Q: The target is a chromosomal replication initiator DnaA C-terminal domain-containing protein, or possibly one domain of it: MKGNIFEAYANAVAKQFHLELDDIFNKNKRRDLVDARQMLYYLCMERPIRVSYIQRFMSEHGCEVFHSTIIHGYKKAKKMVEEDEDYKAIVNTIELQNLKV

The starting binder is an antibody Fv: VH: EVQLVQSGAEVKKPGASVKVSCKASGYTFTDDAIHWVRQAPGQGLEWIGGIIVVADSTKYRQKFQGRVTMTADTSTSTVYMELSSLRSEDTAVYYCARDEYDYDSRLYGPLESVWGQGTLVTVSS VL: DVQVTQSPSSLSASVGDRVTITCRSSQSLLQSGGNNDLSWYLHKPGKAPQLLIYEASNRASGVPDRFSGSGSGTDFTLTISSLQPEDFATYYCMQQLLRTLTFGQGTKVEIK

Computed backbone of the complex, before any changes:
Amino acid sequence: MKGNIFEAYANAVAKQFHLELDDIFNKNKRRDLVDARQMLYYLCMERPIRVSYIQRFMSEHGCEVFHSTIIHGYKKAKKMVEEDEDYKAIVNTIELQNLKV
Amino acid sequence: EVQLVQSGAEVKKPGASVKVSCKASGYTFTDDAIHWVRQAPGQGLEWIGGIIVVADSTKYRQKFQGRVTMTADTSTSTVYMELSSLRSEDTAVYYCARDEYDYDSRLYGPLESVWGQGTLVTVSS
Amino acid sequence: DVQVTQSPSSLSASVGDRVTITCRSSQSLLQSGGNNDLSWYLHKPGKAPQLLIYEASNRASGVPDRFSGSGSGTDFTLTISSLQPEDFATYYCMQQLLRTLTFGQGTKVEIK
Repeated sequence: MKGNIFEAYANAVAKQFHLELDDIFNKNKRRDLVDARQMLYYLCMERPIRVSYIQRFMSEHGCEVFHSTIIHGYKKAKKMVEEDEDYKAIVNTIELQNLKV
Repeated sequence: EVQLVQSGAEVKKPGASVKVSCKASGYTFTDDAIHWVRQAPGQGLEWIGGIIVVADSTKYRQKFQGRVTMTADTSTSTVYMELSSLRSEDTAVYYCARDEYDYDSRLYGPLESVWGQGTLVTVSS
Repeated sequence: DVQVTQSPSSLSASVGDRVTITCRSSQSLLQSGGNNDLSWYLHKPGKAPQLLIYEASNRASGVPDRFSGSGSGTDFTLTISSLQPEDFATYYCMQQLLRTLTFGQGTKVEIK
């Protein structure tokens, strides 16, 4: 159930950030990949989905991340969503699409 | 066994504040969301707000925005709900409840069966 | 915020009766992947609420088979196929949209 929601958010984030899905799960420190993963964590935790489940879902895609990395990313993305109109628009677009399917 | 134990009943005057505690035991507290729900006499259940403890991230029903504050103390595994500017209509039983999804057992639902015992707050002159 | 309306507000029924309660949301609860974040709770005086149904149609652990949920989008139904003496209570639907939760006003089920 929540794994299906995770996959939907991962695909939507990849689309909005102009990435391939597999790029989301690439562990490198490219700014666009870090930003995309942090947005993914934000959307999941706002659902809500537990941090431990997000960590498990990332691991199932071959991306081992620390619990603290997910929490930090959530907090950074949350601040961006509160302060940046482009981030707000991305979140609104993704959540509207999520409600339509 | 997972338990949520709430602080005892309170009697308050209008205009005062009340702070209700909800102590978790039997599990690691930091990964949870905790919600607060109340029931006034003769009324239905009303969600007040919730906190994602690990992120210190709160969300409140609009009607309570500005009067409610939810905090957590991870060292004592306790969540607090403070409601200010109390009115007689705030007289209610206040519950905390765990928002948990157990992926392995495939339980999915907010406000699982782990609820606190309730705290009666009476607001009277 | 999203409004959630239950019908009826109360009903009287006999042991063994089939009972149906409806819940209507002002906004669709259907999400991608087919999920509806709509739950049903049983509440008796002096006790904490008890989860019966989550995601519109899934019974919570330990909930008897006589309880079932159905519906999608805006219209949802809780059915008790054969009412038992322990089932008199007030029933609530509750929607979750993101982190915001909304209870219906409740349906009191009286046995007799």

Where do the two meet?

A: On a largely helical surface that includes Met45 through Phe57, Ile71, Tyr74 and the target's C-terminal stretch. Binder residues carry H: for the heavy chain or L: for the light, target residues have no prefix, and numbering is sequential along each chain. All structures and effects come from comparing computed predictions, and none is measured.

Q: Each variant is compared with its parent, the best design so far. What does H:I52F in CDR-H2 do?

A: The predicted effect is negative. H:Ile52 rests against Met45, and with phenylalanine there the binder has no reliable placement. A rigid ring may be too bulky for that space.

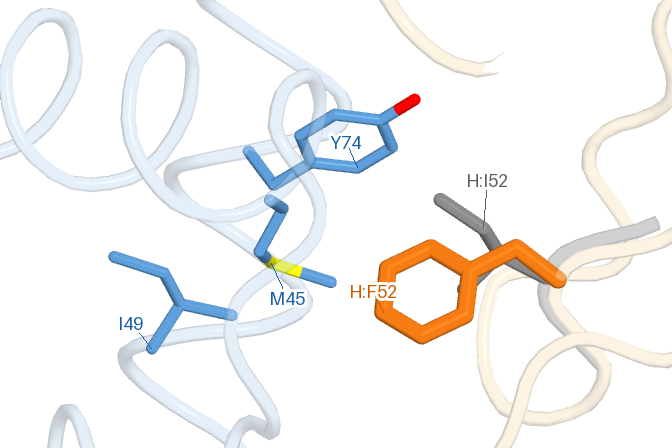
H:I52F is shown with the old side chain in gray, the new one in orange, and target Met45, Ile49 and Tyr74 in blue. Dashes in these pictures mark polar contacts in a single prediction; the text follows the consensus of the predictions, so the two can differ.

Q: And H:P110Y, in CDR-H3?

A: It is predicted to bind much more tightly and becomes the parent. Neither proline nor tyrosine touches the target consistently. Elsewhere, the H:Glu100 backbone gains a hydrogen bond to Arg50 and L:Arg99 meets Pro48, although H:Arg106 nears the similarly charged Arg56. Proline restricts the backbone, so replacing it may let the loop settle differently.

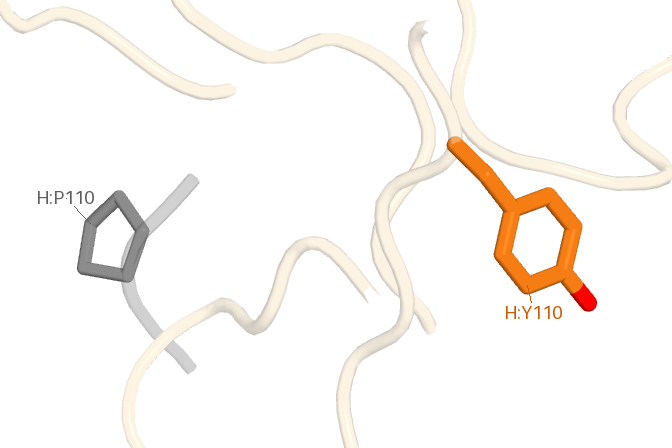
H:P110Y is shown with no target residue near enough to draw.

Q: What about reversing a CDR-H1 charge with H:D32K?

A: That is computed to be unfavorable. The aspartate forms a salt bridge with Arg50, whereas lysine sets one positive charge beside another. The binder shifts, and H:Asp31 loses its Arg50 contact and its hydrogen bonds to the Val51 and Ser52 backbone. Repulsion is a likely cause.

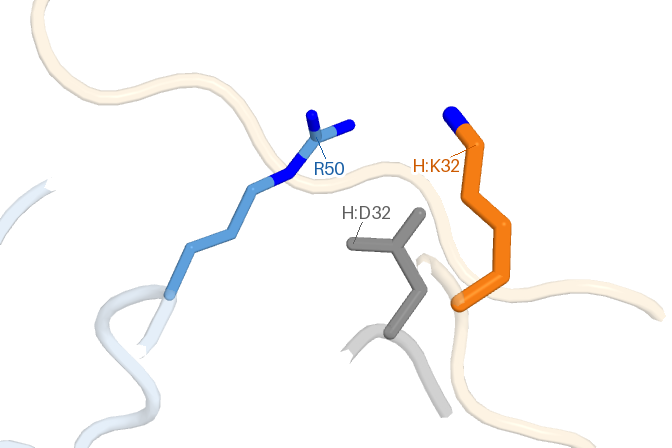
H:D32K appears beside target Arg50.

Q: How do H:D99A and H:Y101W fare together in CDR-H3?

A: By the model, this variant is less likely to bind. Both original residues only graze the target, while the alanine lies against Pro48 and the tryptophan against Ile49 and Tyr53. The pose moves, and H:Glu100 trades its backbone hydrogen bond to Arg50 for a salt bridge. The added packing leaves the decline unexplained.

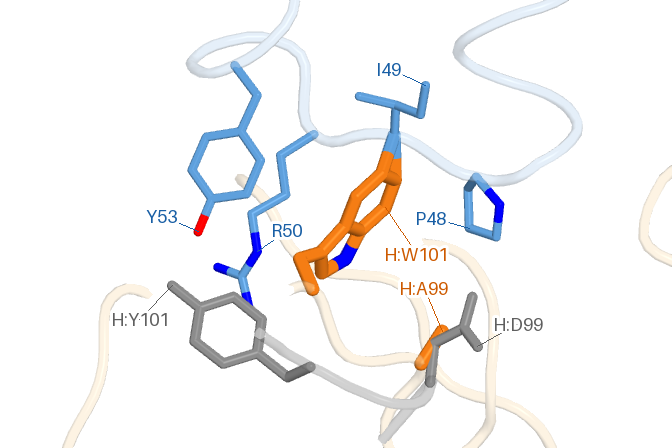
H:D99A and H:Y101W are drawn with target Pro48, Ile49, Arg50 and Tyr53.

Q: And H:E100A with H:Y101D, in the same loop?

A: Weaker binding is predicted. The backbone hydrogen bond from H:Glu100 to Arg50 disappears, and H:Asp101 meets Tyr53 in a shifted pose. Alanine has the same backbone groups, so the lost bond probably reflects loop movement, which either mutation could cause.

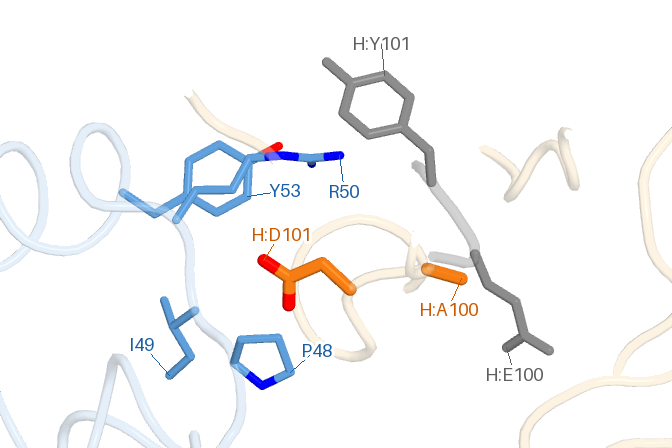
H:E100A and H:Y101D appear with target Pro48, Ile49, Arg50 and Tyr53.

Q: What happens when H:D32Y is paired with H:S105V in CDR-H3?

A: The pair has a negative predicted effect. Tyrosine still touches Arg50 but cannot form the salt bridge, and H:Asp31 again loses its bonds to the target backbone. Heavy position 105 merely swaps a faint contact with Arg56 for one with Tyr53. Together with H:D32K, this suggests that Arg50 favors an acidic partner here.

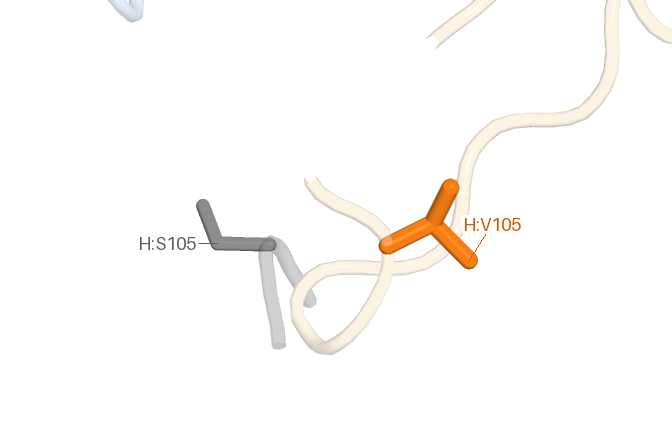
H:S105V is shown with no target residue within drawing range.

Q: What about H:D31S in CDR-H1 with H:Y101F?

A: This variant is predicted to bind more weakly. H:Asp31 lies against Arg50 and Val51 and hydrogen-bonds to Ser52 and the Val51 and Ser52 backbone, whereas serine just brushes Arg50. Phenylalanine reaches Tyr53 as the binder shifts. Aspartate suits the exposed backbone amides at a helix start, so its loss may be the cost, though it is not tested alone.

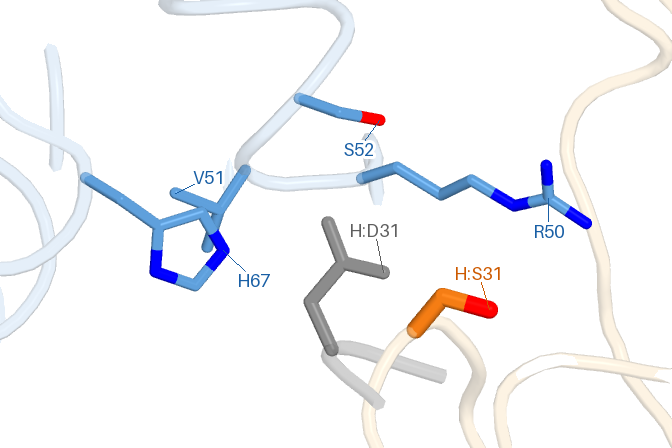
H:D31S is drawn with target Arg50, Val51, Ser52 and His67.

Q: And two methionines, H:A55M in CDR-H2 and H:S105M?

A: They are computed to be strongly unfavorable. H:Ala55 touches Tyr74, and methionine extends to Met45 and Ile71 as well, but H:Ser57 loses its packing against Tyr74. H:Met105 only skims Tyr53, and the H:Glu100 backbone bond to Arg50 is lost. Crowding around Tyr74 is one possible reason.

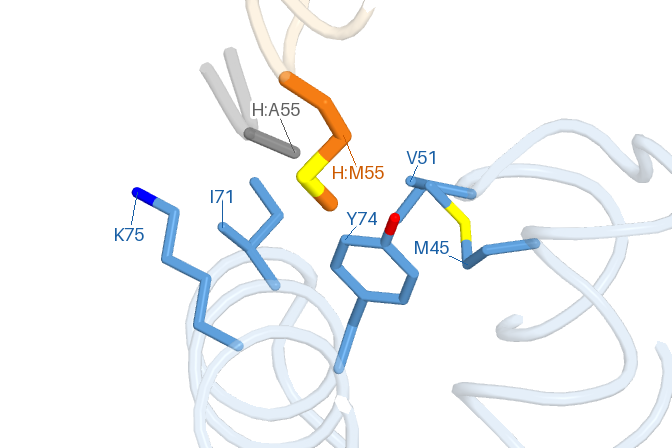
H:A55M appears among target Met45, Val51, Ile71, Tyr74 and Lys75.

Q: What does L:R99D do in CDR-L3?

A: It makes binding far less likely, by the model. L:Arg99 lies along Glu46 and Pro48, forms a salt bridge with Glu46 and hydrogen-bonds to Tyr74. With aspartate, no dependable pose emerges. A short acid presumably cannot span those partners and would repel Glu46.

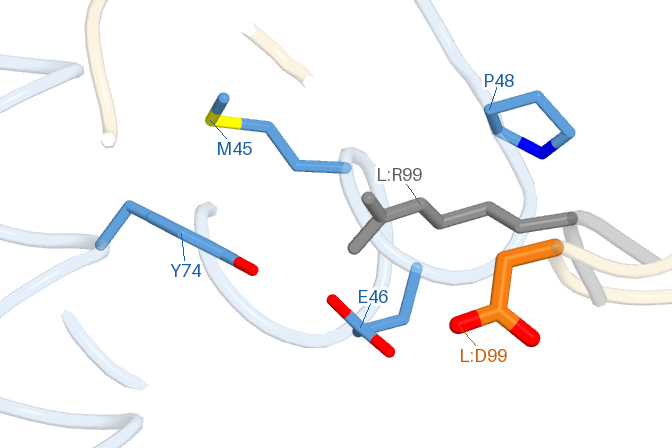
L:R99D is shown with target Met45, Glu46, Pro48 and Tyr74.

Q: How about H:S57W in CDR-H2 with L:G33M in CDR-L1?

A: The predicted effect is strongly negative. In the parent, H:Ser57 touches and hydrogen-bonds to Tyr74, while L:Gly33 grazes Met1, Asn4 and Ile5. The variant's placement is too uncertain to read contacts from. Tryptophan removes the hydroxyl and adds bulk near Tyr74, which may matter, but the methionine could contribute too.

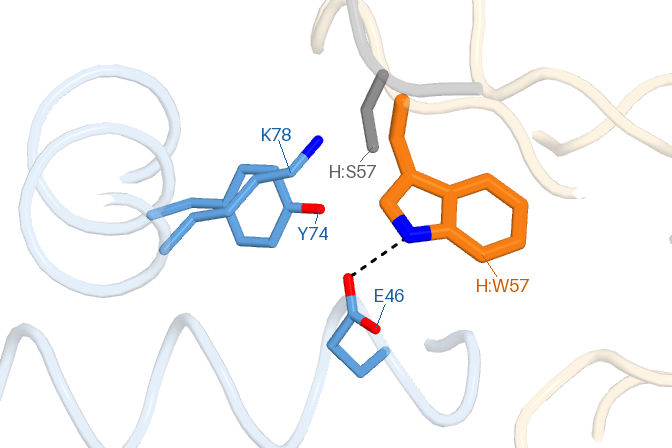
H:S57W is drawn with target Glu46, Tyr74 and Lys78.

Q: And adding charges through H:A55E and H:S105R?

A: Much weaker binding is predicted, with no trustworthy pose. Glutamate puts a charge where alanine meets the Tyr74 ring, and arginine replaces a serine near the positive Arg56. Either could be costly. Both variants that enlarge H:Ala55 fare badly, but both also alter H:Ser105.

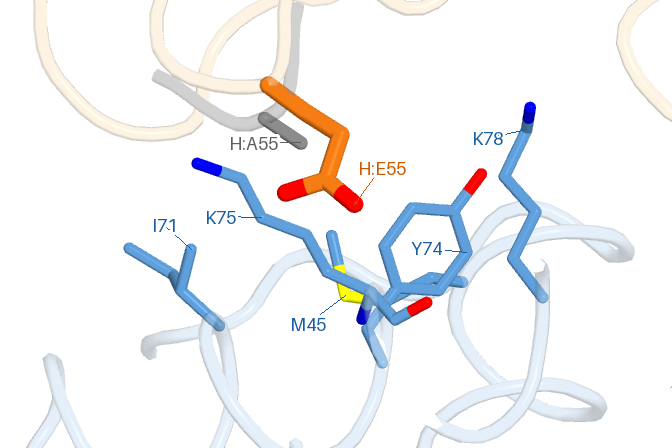
H:A55E appears with target Met45, Ile71, Tyr74, Lys75 and Lys78.

Q: What comes of L:S32I and L:G33N in CDR-L1?

A: This variant is computed to be favorable and becomes the parent, keeping H:P110Y. L:Ser32 hydrogen-bonds to Asn98, whereas isoleucine settles against Ala8 and Tyr9, a surface suited to a nonpolar side chain. L:Asn33 goes beyond glycine's glancing contacts, bonding to the Gly3 backbone and touching Ile5. The pose shifts, bringing H:Ile52 onto Met45 and breaking a salt bridge between H:Lys59 and Glu46. The hold on the target's N-terminal region plausibly outweighs the losses, though each mutation's share is unknown.

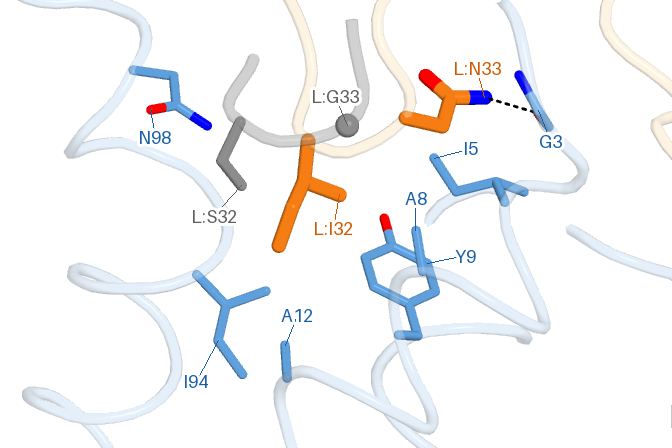
L:S32I and L:G33N are shown with target Gly3, Ile5, Ala8, Tyr9, Ala12, Ile94 and Asn98.

Q: What does H:Y108Q in CDR-H3 do to this parent?

A: The predicted effect is neutral, so it is not kept. Neither residue has a lasting contact with the target. Nearby, H:Asp104 gains a salt bridge with Arg56 while H:Arg106 brings a like charge close to it, and these may offset each other.

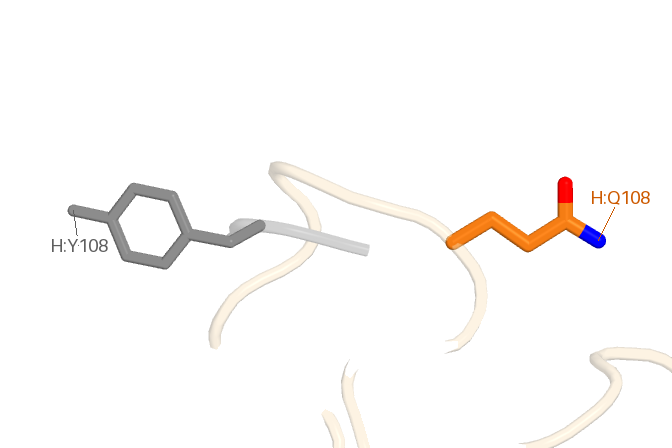
H:Y108Q is shown with no target residue close enough to include.

Q: And H:R98E, at the base of that loop?

A: Predicted binding is essentially unchanged, and the parent stays. Arginine places a positive charge near Arg50, and glutamate turns that into a salt bridge. The contacts do not explain why this brings no gain.

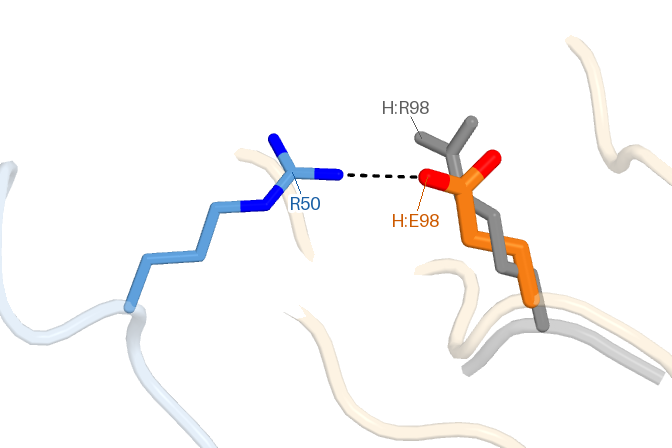
H:R98E appears beside target Arg50.

Q: What about H:Y108S?

A: By the model, it is about as likely to bind as the parent and is not carried forward. Serine makes a hydrogen bond to the Pro48 backbone that tyrosine lacks. Such a bond may do little more than replace one with water.

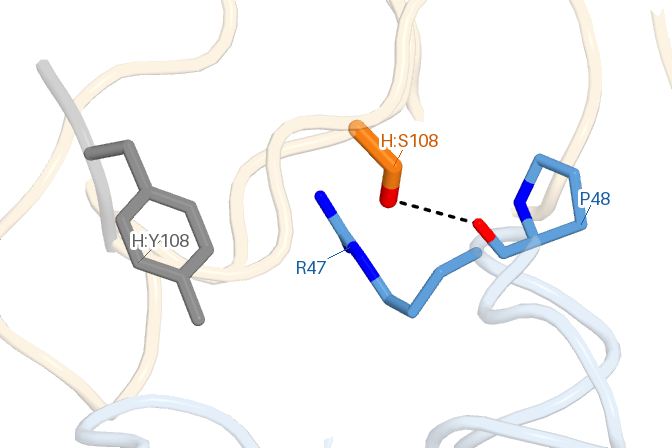
H:Y108S is drawn with target Arg47 and Pro48.

Q: How does H:Y103E in CDR-H3 fare with L:I32N?

A: The combination is computed to be highly unfavorable. H:Tyr103 leans on Tyr53, while glutamate finds no stable partner. L:Asn32 leaves Ala8 and Tyr9 for Asn98, and in the shifted pose L:Asn33 loses a hydrogen bond to Gly3. Giving up nonpolar packing in both loops is a plausible cause, but the two effects cannot be separated.

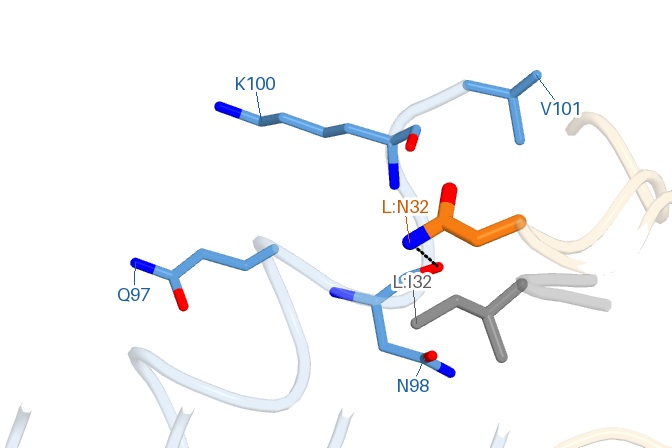
L:I32N appears with target Gln97, Asn98, Lys100 and Val101.

Q: And H:A33Y in CDR-H1 with H:R98Q?

A: The computed effect is negligible, so neither is retained. Tyrosine keeps alanine's contact with Pro48, adds one with Met45 and bonds to the Met45 backbone. Glutamine removes the like charge near Arg50. However, H:Asp99 comes off Pro48 and L:Asn33 loses packing against Gly3, so gains and losses may balance.

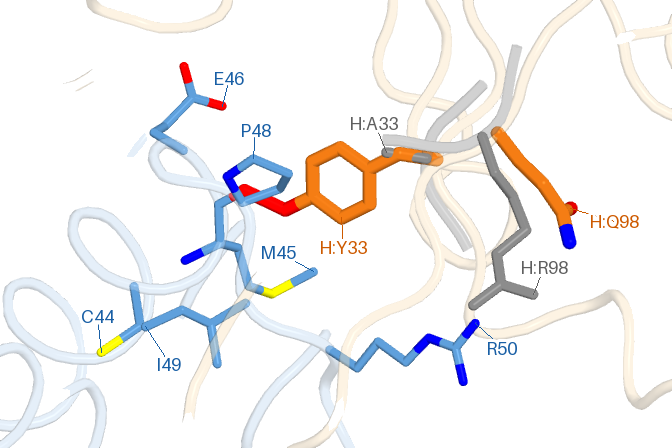
H:A33Y and H:R98Q are shown with target Cys44, Met45, Glu46, Pro48, Ile49 and Arg50.

Q: What about H:I52L with L:T100R in CDR-L3?

A: Tighter binding is predicted, and this variant becomes the parent. Leucine keeps isoleucine's contact with Met45 but not with Pro48, and light position 100 has no persistent target contact before or after. Elsewhere, H:Lys59 regains its salt bridge with Glu46 and L:Arg99 adds a backbone hydrogen bond to the same residue, while H:Asp31 loses a bond to Ser52. The benefit may come indirectly from a better fit around Glu46, and neither mutation can be credited alone.

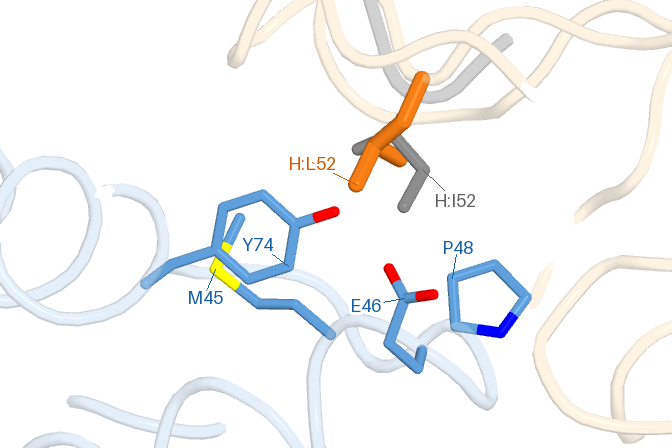
H:I52L is drawn with target Met45, Glu46, Pro48 and Tyr74.

Q: Which design is best overall?

A: The one carrying H:I52L, H:P110Y, L:S32I, L:G33N and L:T100R. Its interface is modelled with confidence, and it is predicted to bind much more tightly than the starting design. Its sequence is: VH: EVQLVQSGAEVKKPGASVKVSCKASGYTFTDDAIHWVRQAPGQGLEWIGGILVVADSTKYRQKFQGRVTMTADTSTSTVYMELSSLRSEDTAVYYCARDEYDYDSRLYGYLESVWGQGTLVTVSS VL: DVQVTQSPSSLSASVGDRVTITCRSSQSLLQINGNNDLSWYLHKPGKAPQLLIYEASNRASGVPDRFSGSGSGTDFTLTISSLQPEDFATYYCMQQLLRRLTFGQGTKVEIK

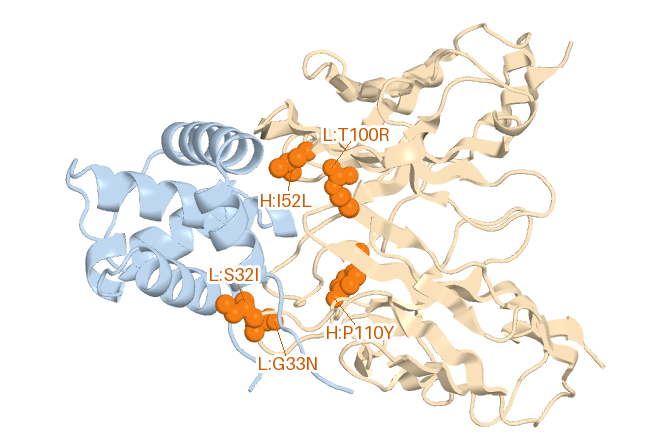
The whole final complex shows the target in pale blue, the binder in pale orange, and side chains that differ from the start as orange spheres.

Q: So what does this target want from a binder?

A: The predictions favor complementary charges at the center of the site. The clearest case is L:Arg99, whose long, positive side chain reaches both Glu46 and Tyr74. An acid at H:Asp32 facing Arg50 is also well supported. H:Lys59 pairs with Glu46 and L:Asp37 with Arg47, though neither is varied.

Around that center, they favor an aliphatic residue such as H:Leu52 against Met45, small residues at H:Ala55 and H:Ser57 beside Tyr74, and H:Asp31 near Arg50. They also favor aromatic H:Tyr101 and H:Tyr103 against Tyr53, nonpolar L:Ile32 on Ala8 and Tyr9, and L:Asn33 bonding to Gly3. Most of these preferences rest on paired mutations and are less certain. Tyrosine in place of H:Pro110 brings a large predicted gain without steady contact, so residues that may shape a loop deserve attention too.

The predictions argue against reversing the charges of H:Asp32 or L:Arg99, putting phenylalanine at heavy position 52, and probably adding bulk beside Tyr74. An extra contact is not enough by itself, since a new salt bridge at heavy position 98 and a new hydrogen bond at heavy position 108 each leave predicted binding about the same.